# A minibinder for the N-terminal domain of DsbD

The target is a thiol:disulfide interchange protein DsbD N-terminal domain-containing protein from Acidobacteriota.

Target sequence: MMKTFLAAGVLAATAAGADWSAPVEVRHDDQRCVTYRARAAGGYLSVEAVHDEGWHTYAFDNRVRALEKLAGRQSTGIDRPTELKVSGVELDGPWHQSAPKDASKPELLWFTWVFSGRAVFMAKLKGSAAGPVRISIRGQACTESTCKEINATLEVPAPDAGSGAPPAEWSGLIPVR

Starting binder sequence: MKTFGEFYQMVLDNDEQGIMRRFVKMLDDGVTIEKIFEDLEKAAEAENEDVREKARRILEKLA

Backbone model:
Amino acid sequence: MMKTFLAAGVLAATAAGADWSAPVEVRHDDQRCVTYRARAAGGYLSVEAVHDEGWHTYAFDNRVRALEKLAGRQSTGIDRPTELKVSGVELDGPWHQSAPKDASKPELLWFTWVFSGRAVFMAKLKGSAAGPVRISIRGQACTESTCKEINATLEVPAPDAGSGAPPAEWSGLIPVR
Amino acid sequence: MKTFGEFYQMVLDNDEQGIMRRFVKMLDDGVTIEKIFEDLEKAAEAENEDVREKARRILEKLA
């Protein structure tokens, strides 16, 4: 019967090169901690991190921020920052991140900046890729009592050659230090 | 974590970073920093070597 899926072709055009990757869940035992997905569109590479209730990940520059606050004092601990490594395409400049929340307890010499809920990370692309973009994600996800090491990989279809206006969320992001 | 016995068991059961995360939660739950230091100082005199050494290292960092 009928199902000419030509209408799907129109929907694909509206999502041209903008599809999100398959989500990757970081889990600690049976509990989901954070889910990542990525897409490449309009000259930007975007990563979304969605945290389950009570779970946090840490600013890309968490170590830099914490060391500045410590000002040479001995650390009681520094949470492992989020790290994204990209292959298959070059970036033009630094990652930009959602503004992390200051979750420091100075009375414990504990200085930390967190992501919770939905966080977004973006980088400008330098030129085209010949094949799929791969993003390696390292860091840690923690609750108040436990942590899970992050070691995840996202595979994103190669970005199109086009360049466009920045995605709407770009202007709200801050450059990683 | 209202009693010293509970505090002692927490120190026994966790590494330093886990202990520090529990302190963050204790502050959020309304335990004072002064109470945390009182219990740390008691733990630093514990007979159990692991509890004693963890508590002493944390106190040295916070001093």
């Amino acid at each position: 019967m009928m199902k000419t899926f030509l209408a799907a072709g129109v929907l694909a055009a509206t999502a041209a090169g903008a599809d999100w990757s398959a989500p990757v869940e970081v889990r600690h035992d049976d509990q989901r901690c954070v889910t990542y997905r990525a897409r490449a569109a309009g000259g930007y590479l975007s990563v979304e991190a969605v945290h389950d209730e009570g779970w946090h990940t840490y600013a890309f520059d968490n170590r830099v921020r914490a060391l500045e606050k410590l000002a040479g004092r001995q650390s009681t601990g520094i949470d492992r920052p989020t790290e994204l490594k990209v292959s298959g395409v070059e970036l033009d400049g630094p990652w930009h991140q959602s503004a992390p929340k200051d979750a420091s307890k100075p009375e414990l010499l504990w200085f930390t900046w967190v992501f919770s809920g939905r966080a977004v990370f973006m980088a400008k692309l330098k030129g085209s890729a010949a094949g799929p973009v791969r993003i390696s994600i390292r860091g840690q996800a923690c609750t108040e009592s436990t942590c899970k090491e992050i070691n995840a990989t996202l595979e994103v279809p190669a970005p199109d050659a086009g360049s466009g206006a920045p995605p709407a969320e770009w202007s709200g992001l801050i450059p990683v230090r | 974590m209202k009693t010293f016995g509970e505090f002692y068991q927490m120190v026994l059961d966790n590494d330093e970073q886990g202990i520090m995360r529990r302190f963050v939660k204790m502050l959020d739950d309304g335990v004072t920093i002064e109470k945390i230091f009182e219990d740390l100082e008691k733990a630093a005199e514990a007979e159990n070597e692991d509890v004693r050494e963890k508590a002493r290292r944390i106190l040295e960092k916070l001093a």

All structures and binding outcomes here are computed predictions, untested by experiment.

## Helix 4 and the arginine of helix 2

Binder K61, on helix 4, lies against target loop residues Q74 and T76. What does the replacement K61A do?

Computed binding goes down, so the starting design stays. A61 only grazes target T76 and L109. Elsewhere, binder Q17 gains a hydrogen bond to the backbone of target I78, while binder R21 loses contact with target W110. Lysine's long side chain probably covers loop surface that alanine cannot reach.

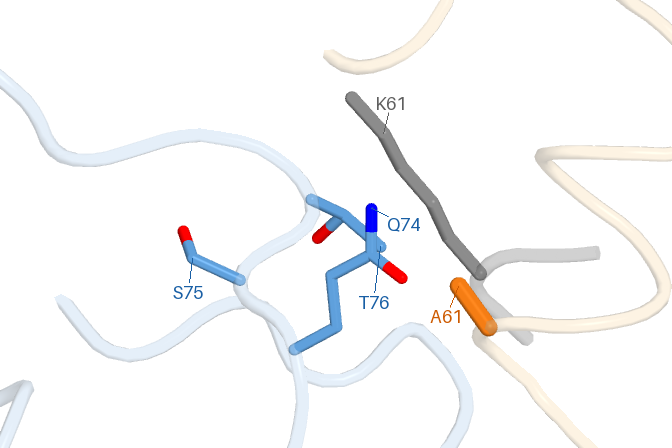
K61A beside target Q74, S75 and T76, with the old side chain gray, the new one orange and target residues blue. Throughout, dashed lines are the polar contacts of just the one model drawn; a bond that most other predictions lack is treated as absent in the text.

Binder R21 forms a salt bridge with target D79 and touches W110, C142, E144 and C147, while binder K61 meets target Q74 and T76. How does R21E+K61H fare?

It ranks far worse than the starting design and cannot be placed reliably on the target. A glutamate facing the acidic D79 and E144 would plausibly be repelled, although this trial does not separate the two replacements.

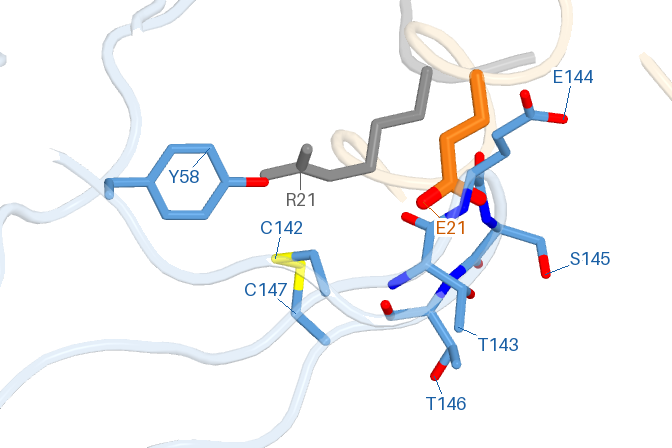
R21E laid onto the earlier design's pose, near target Y58, C142, E144 and C147.

Binder D50, on helix 4, has no lasting contact with the target. What follows from D50S?

The replacement is computed to be favorable, and this variant becomes the best design so far. S50 has no regular target partner either, so the contacts do not explain the gain.

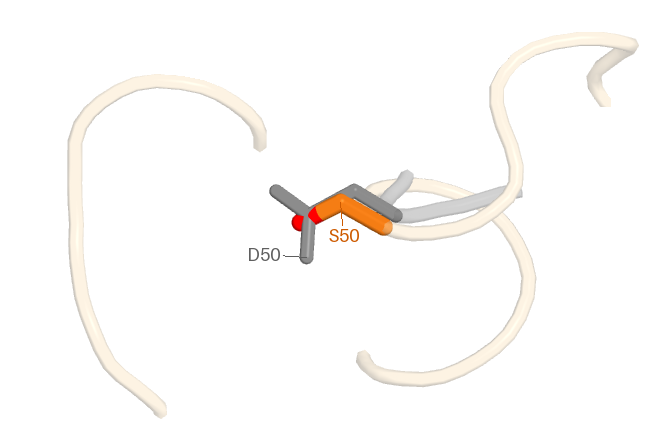
D50S, with no target residue close enough to be drawn.

## Helix 2 and the surrounding scaffold

On helix 2, binder R22 rests against target S145, and binder F23 against target L108. Where does R22Y+F23L rank?

Far worse than the best design so far, with no dependable binding geometry predicted. A rigid tyrosine ring may suit the polar loop around S145 poorly, but this trial alone cannot assign the loss to either replacement.

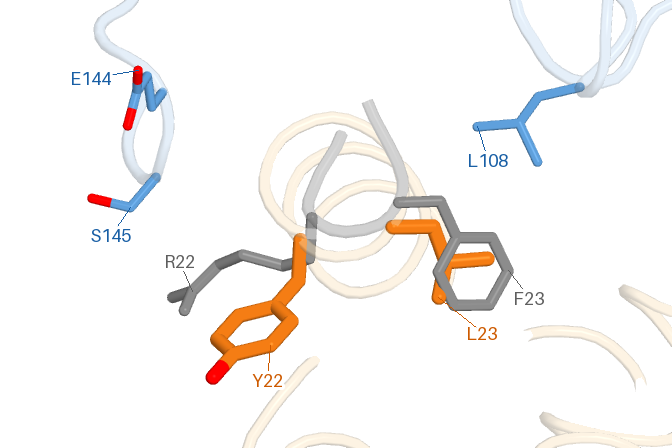
R22Y+F23L with target L108, E144 and S145.

Binder E34, on helix 3, does not consistently touch the target. What happens with E34T?

Computed binding drops sharply and the binder's placement becomes uncertain, so E34 stays. The contacts offer no explanation. One possibility is that threonine, which branches close to the backbone and is less comfortable in helices, disturbs the fold.

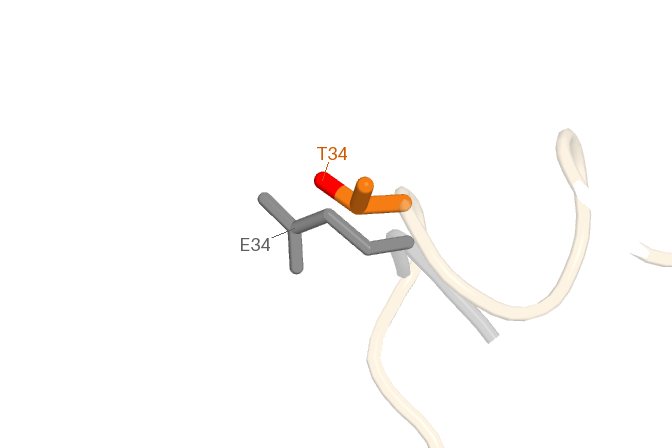
E34T laid onto the earlier design's pose, with no target residue near enough to show.

Binder E6 on helix 1 and E53 on helix 4 lack steady target partners, whereas binder F23 touches target L108. What is the effect of E6D+F23L+E53N?

This combination ranks better, and all three replacements join D50S in the best design so far. L23 keeps the hydrophobic contact with L108, while D6 and N53 remain outside the interface. No single replacement can take the credit. Leucine is evidently acceptable at position 23, however, which casts suspicion on R22Y in the earlier pair.

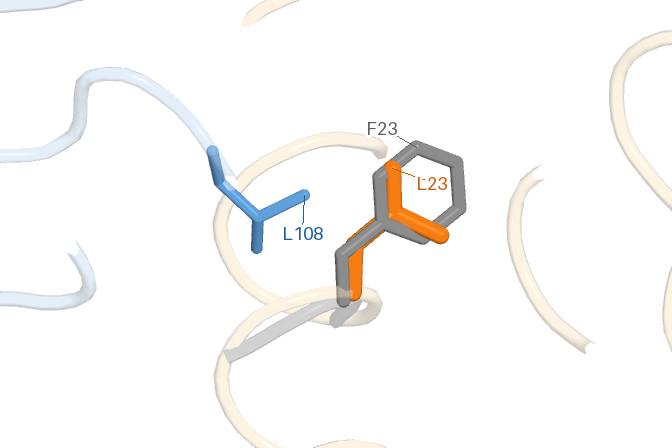
F23L next to target L108.

Binder L23 now sits against target L108. How does L23M compare?

Computed binding is essentially unchanged, and leucine is retained. M23 touches the same target residue. Phenylalanine, leucine and methionine all reach it, suggesting that hydrophobic character matters more here than exact shape.

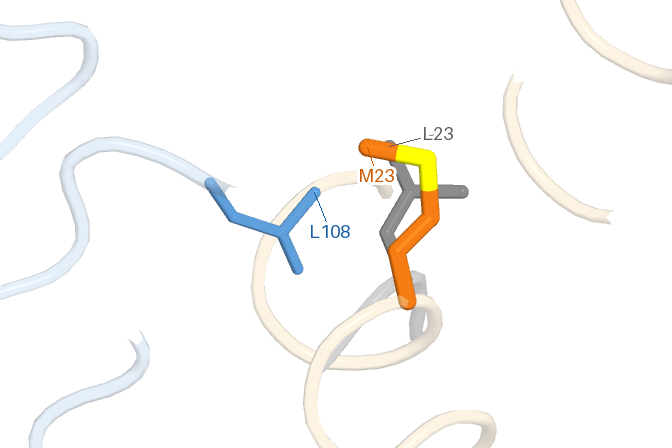
L23M next to target L108.

Binder V24 nestles against target K105 and W110. Binder D28 forms a salt bridge with that same lysine, and in the starting design also lies near the like-charged target E144. What does V24T+D28H do?

The pair is computed to be strongly unfavorable and is dropped, with no trustworthy bound arrangement emerging. Threonine puts a hydroxyl into a largely nonpolar contact, and histidine removes the negative charge that pairs with K105. Either or both could be responsible.

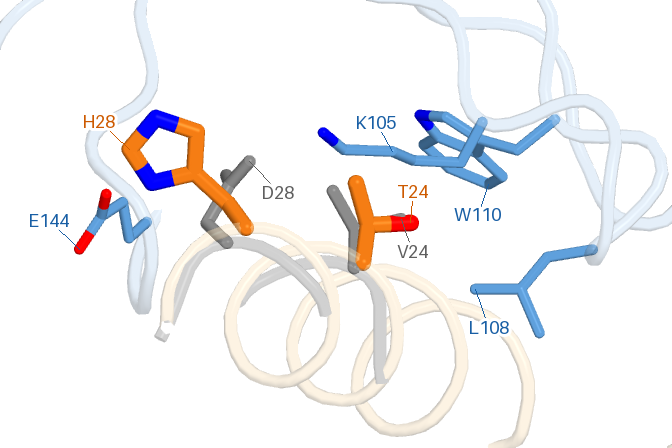
V24T+D28H laid onto the earlier design's pose, with target K105, L108, W110 and E144.

In the best design so far, binder R22 both touches target S145 and hydrogen bonds to its backbone. What comes of R22F?

It ranks far worse, and the prediction no longer settles on a binding position. Phenylalanine's side chain cannot donate that hydrogen bond, so this loop probably prefers a flexible, polar partner. R22 stays.

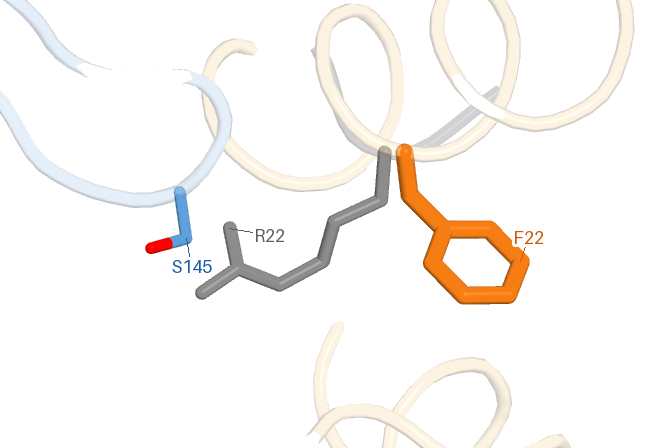
R22F laid onto the earlier design's pose, beside target S145.

Neither F37 nor D39, both on binder helix 3, regularly meets the target. How does F37K+D39M turn out?

Computed binding goes up, and both replacements are carried forward. K37 and M39 make no persistent target contacts either. An effect on the binder's own fold or overall charge is conceivable, but the contacts do not reveal the cause or which replacement matters.

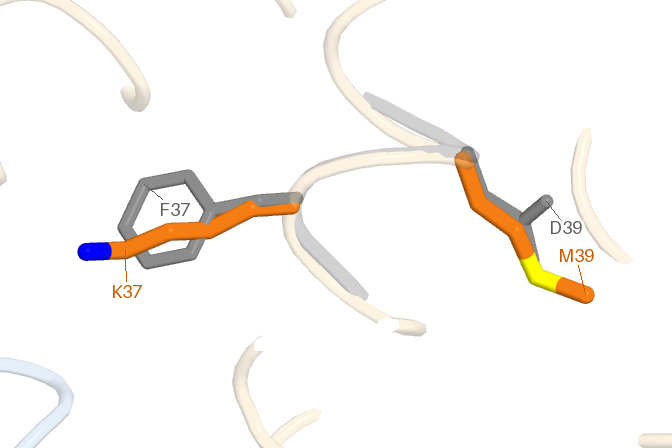
F37K+D39M, with no target residue within drawing range.

## The region around target D79

Binder Q17 lies against target W110. Binder R21 now hydrogen bonds to target Y58, forms a salt bridge with D79 and touches C142, E144 and C147. What does Q17K+R21N bring?

Computed binding falls steeply, and neither replacement is kept. K17 takes over the salt bridge with D79, but N21 merely brushes target W110, E144 and C147. Binder R22 also loses its hydrogen bond to the backbone of target S145. Supplying a positive charge from another position apparently cannot make up for arginine's reach, packing and hydrogen bonding.

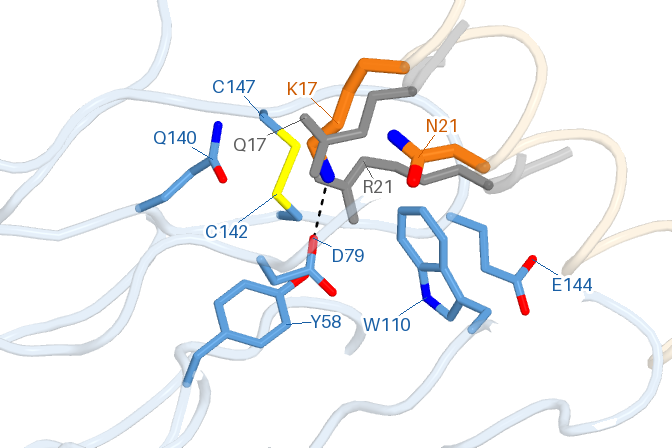
Q17K+R21N among target Y58, D79, W110, C142, E144 and C147.

With binder R21 engaging target Y58, D79 and the two cysteines, and binder K61 alongside target Q74 and T76, how does R21N+K61R rank?

It ranks far worse than the best design so far, and its docking is unresolved. Asparagine is short and neutral, so it probably cannot span arginine's partners. This fits the other losses involving position 21, although none of them tests that position alone.

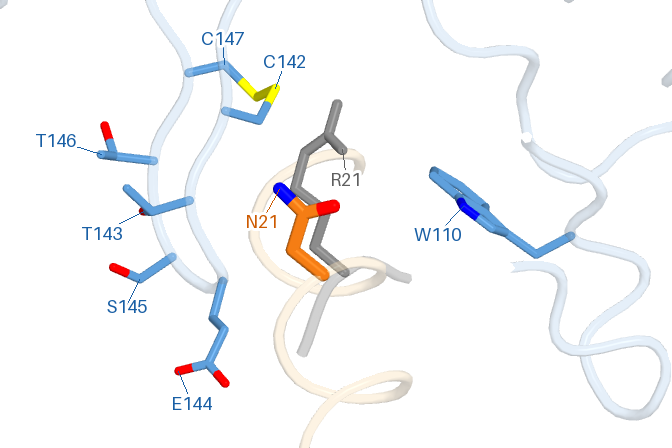
R21N near target W110, C142, E144 and C147.

Binder Q17 contacts target W110. What happens when Q17E turns its amide into an acid?

The variant ranks about level with the best design so far, which keeps Q17. E17 sits near the negative charge of target D79, while binder R21 gains contact with target W110 and loses its hydrogen bond to target Y58. These shifts may offset one another, and position 17 seems able to tolerate some charge mismatch.

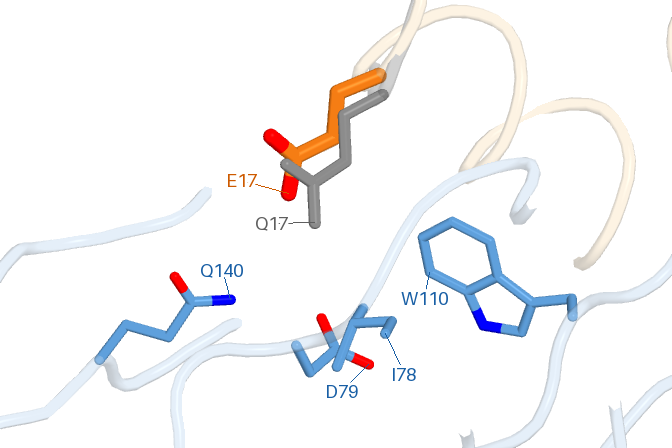
Q17E with target I78, D79, W110 and Q140.

## The target loops carrying W110 and S145

Binder R22 hydrogen bonds to the backbone of target S145, and binder V24 fits against target K105 and W110. What is predicted for R22L+V24T?

The combination is computed to be highly unfavorable and is set aside. Its placement is too uncertain to assign new contacts. Leucine's side chain cannot make arginine's hydrogen bond, and threonine is more polar than valine despite its similar shape, so both may contribute.

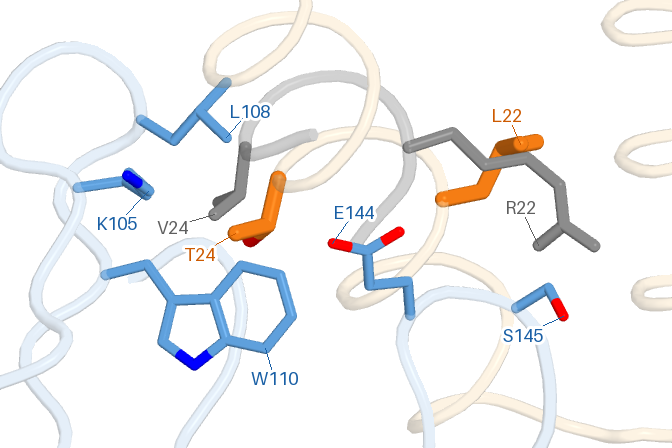
R22L+V24T with target K105, L108, W110, E144 and S145.

What does V24K do on its own, replacing the binder valine that touches target K105 and W110?

Computed binding goes down by a wide margin, so valine stays. K24 still touches both residues and adds a hydrogen bond to the backbone of target A103. Binder R21 gains contact with target W110, but binder Q17 loses it, and binder I33 parts from target L108. A long, positive side chain beside K105 may bring repulsion and disturb nearby packing, outweighing the new bond.

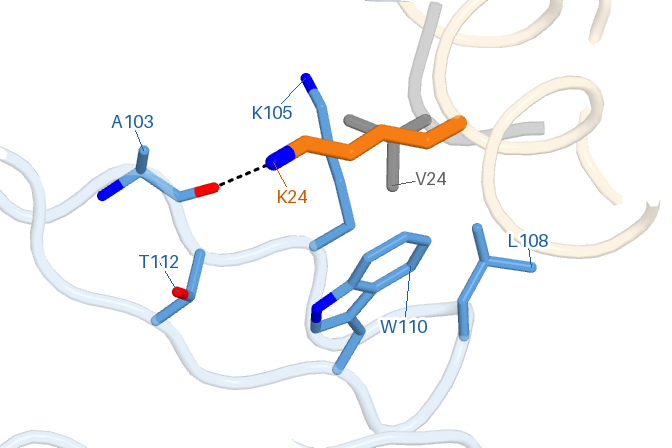
V24K among target A103, K105, L108, W110 and T112.

Binder K25 lies against target E144 and forms a salt bridge with it. Binder R22 meets target S145, and binder V24 meets target K105 and W110. How does R22L+V24Q+K25N fare?

It ranks far worse and is not adopted, yielding no well-defined complex. The replacements remove two positive charges near the target's E144 loop and put a polar amide beside W110. Each is a plausible cost, but their shares cannot be separated.

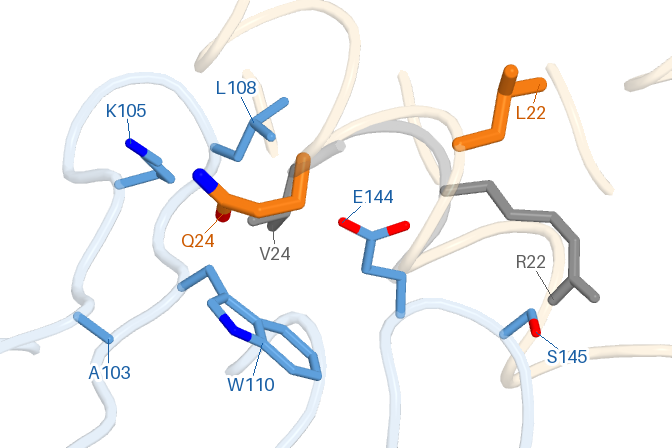
R22L+V24Q laid onto the earlier design's pose, near target K105, W110, E144 and S145.

## What this target wants from a binder

The best design overall carries E6D+F23L+F37K+D39M+D50S+E53N. It ranks far better than the start, and its interface is predicted with confidence.

Final sequence: MKTFGDFYQMVLDNDEQGIMRRLVKMLDDGVTIEKIKEMLEKAAEAENESVRNKARRILEKLA

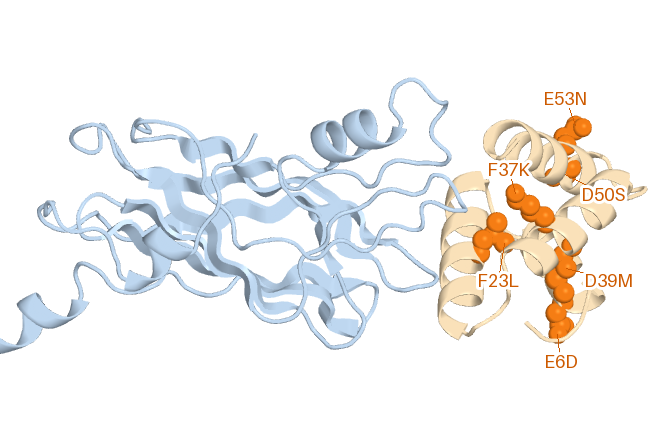
The final complex, with the target pale blue, the binder pale orange and side chains that differ from the start as orange spheres.

The predictions favor an interface carried by binder helix 2. Its polar side has R21 reaching target Y58, D79 and the cysteines, and R22 hydrogen bonding to the backbone of target S145. Binder K25 and D28 complement the charges of target E144 and K105, though neither is tested alone.

On the nonpolar side, the predictions favor a compact valine at binder position 24, against target K105 and W110, and accept leucine or methionine at 23. Binder M20, L27, I33 and L62 also gather around target L108. Lysine is preferred to alanine at binder position 61, while 17 accepts glutamine or glutamate.

The computed outcomes argue against giving up either arginine at 21 or 22, placing polar or charged residues at 24, or introducing threonine at 34. Five of the six retained replacements lie outside the interface, so the predictions favor preserving the contact chemistry while testing changes in the scaffold around it.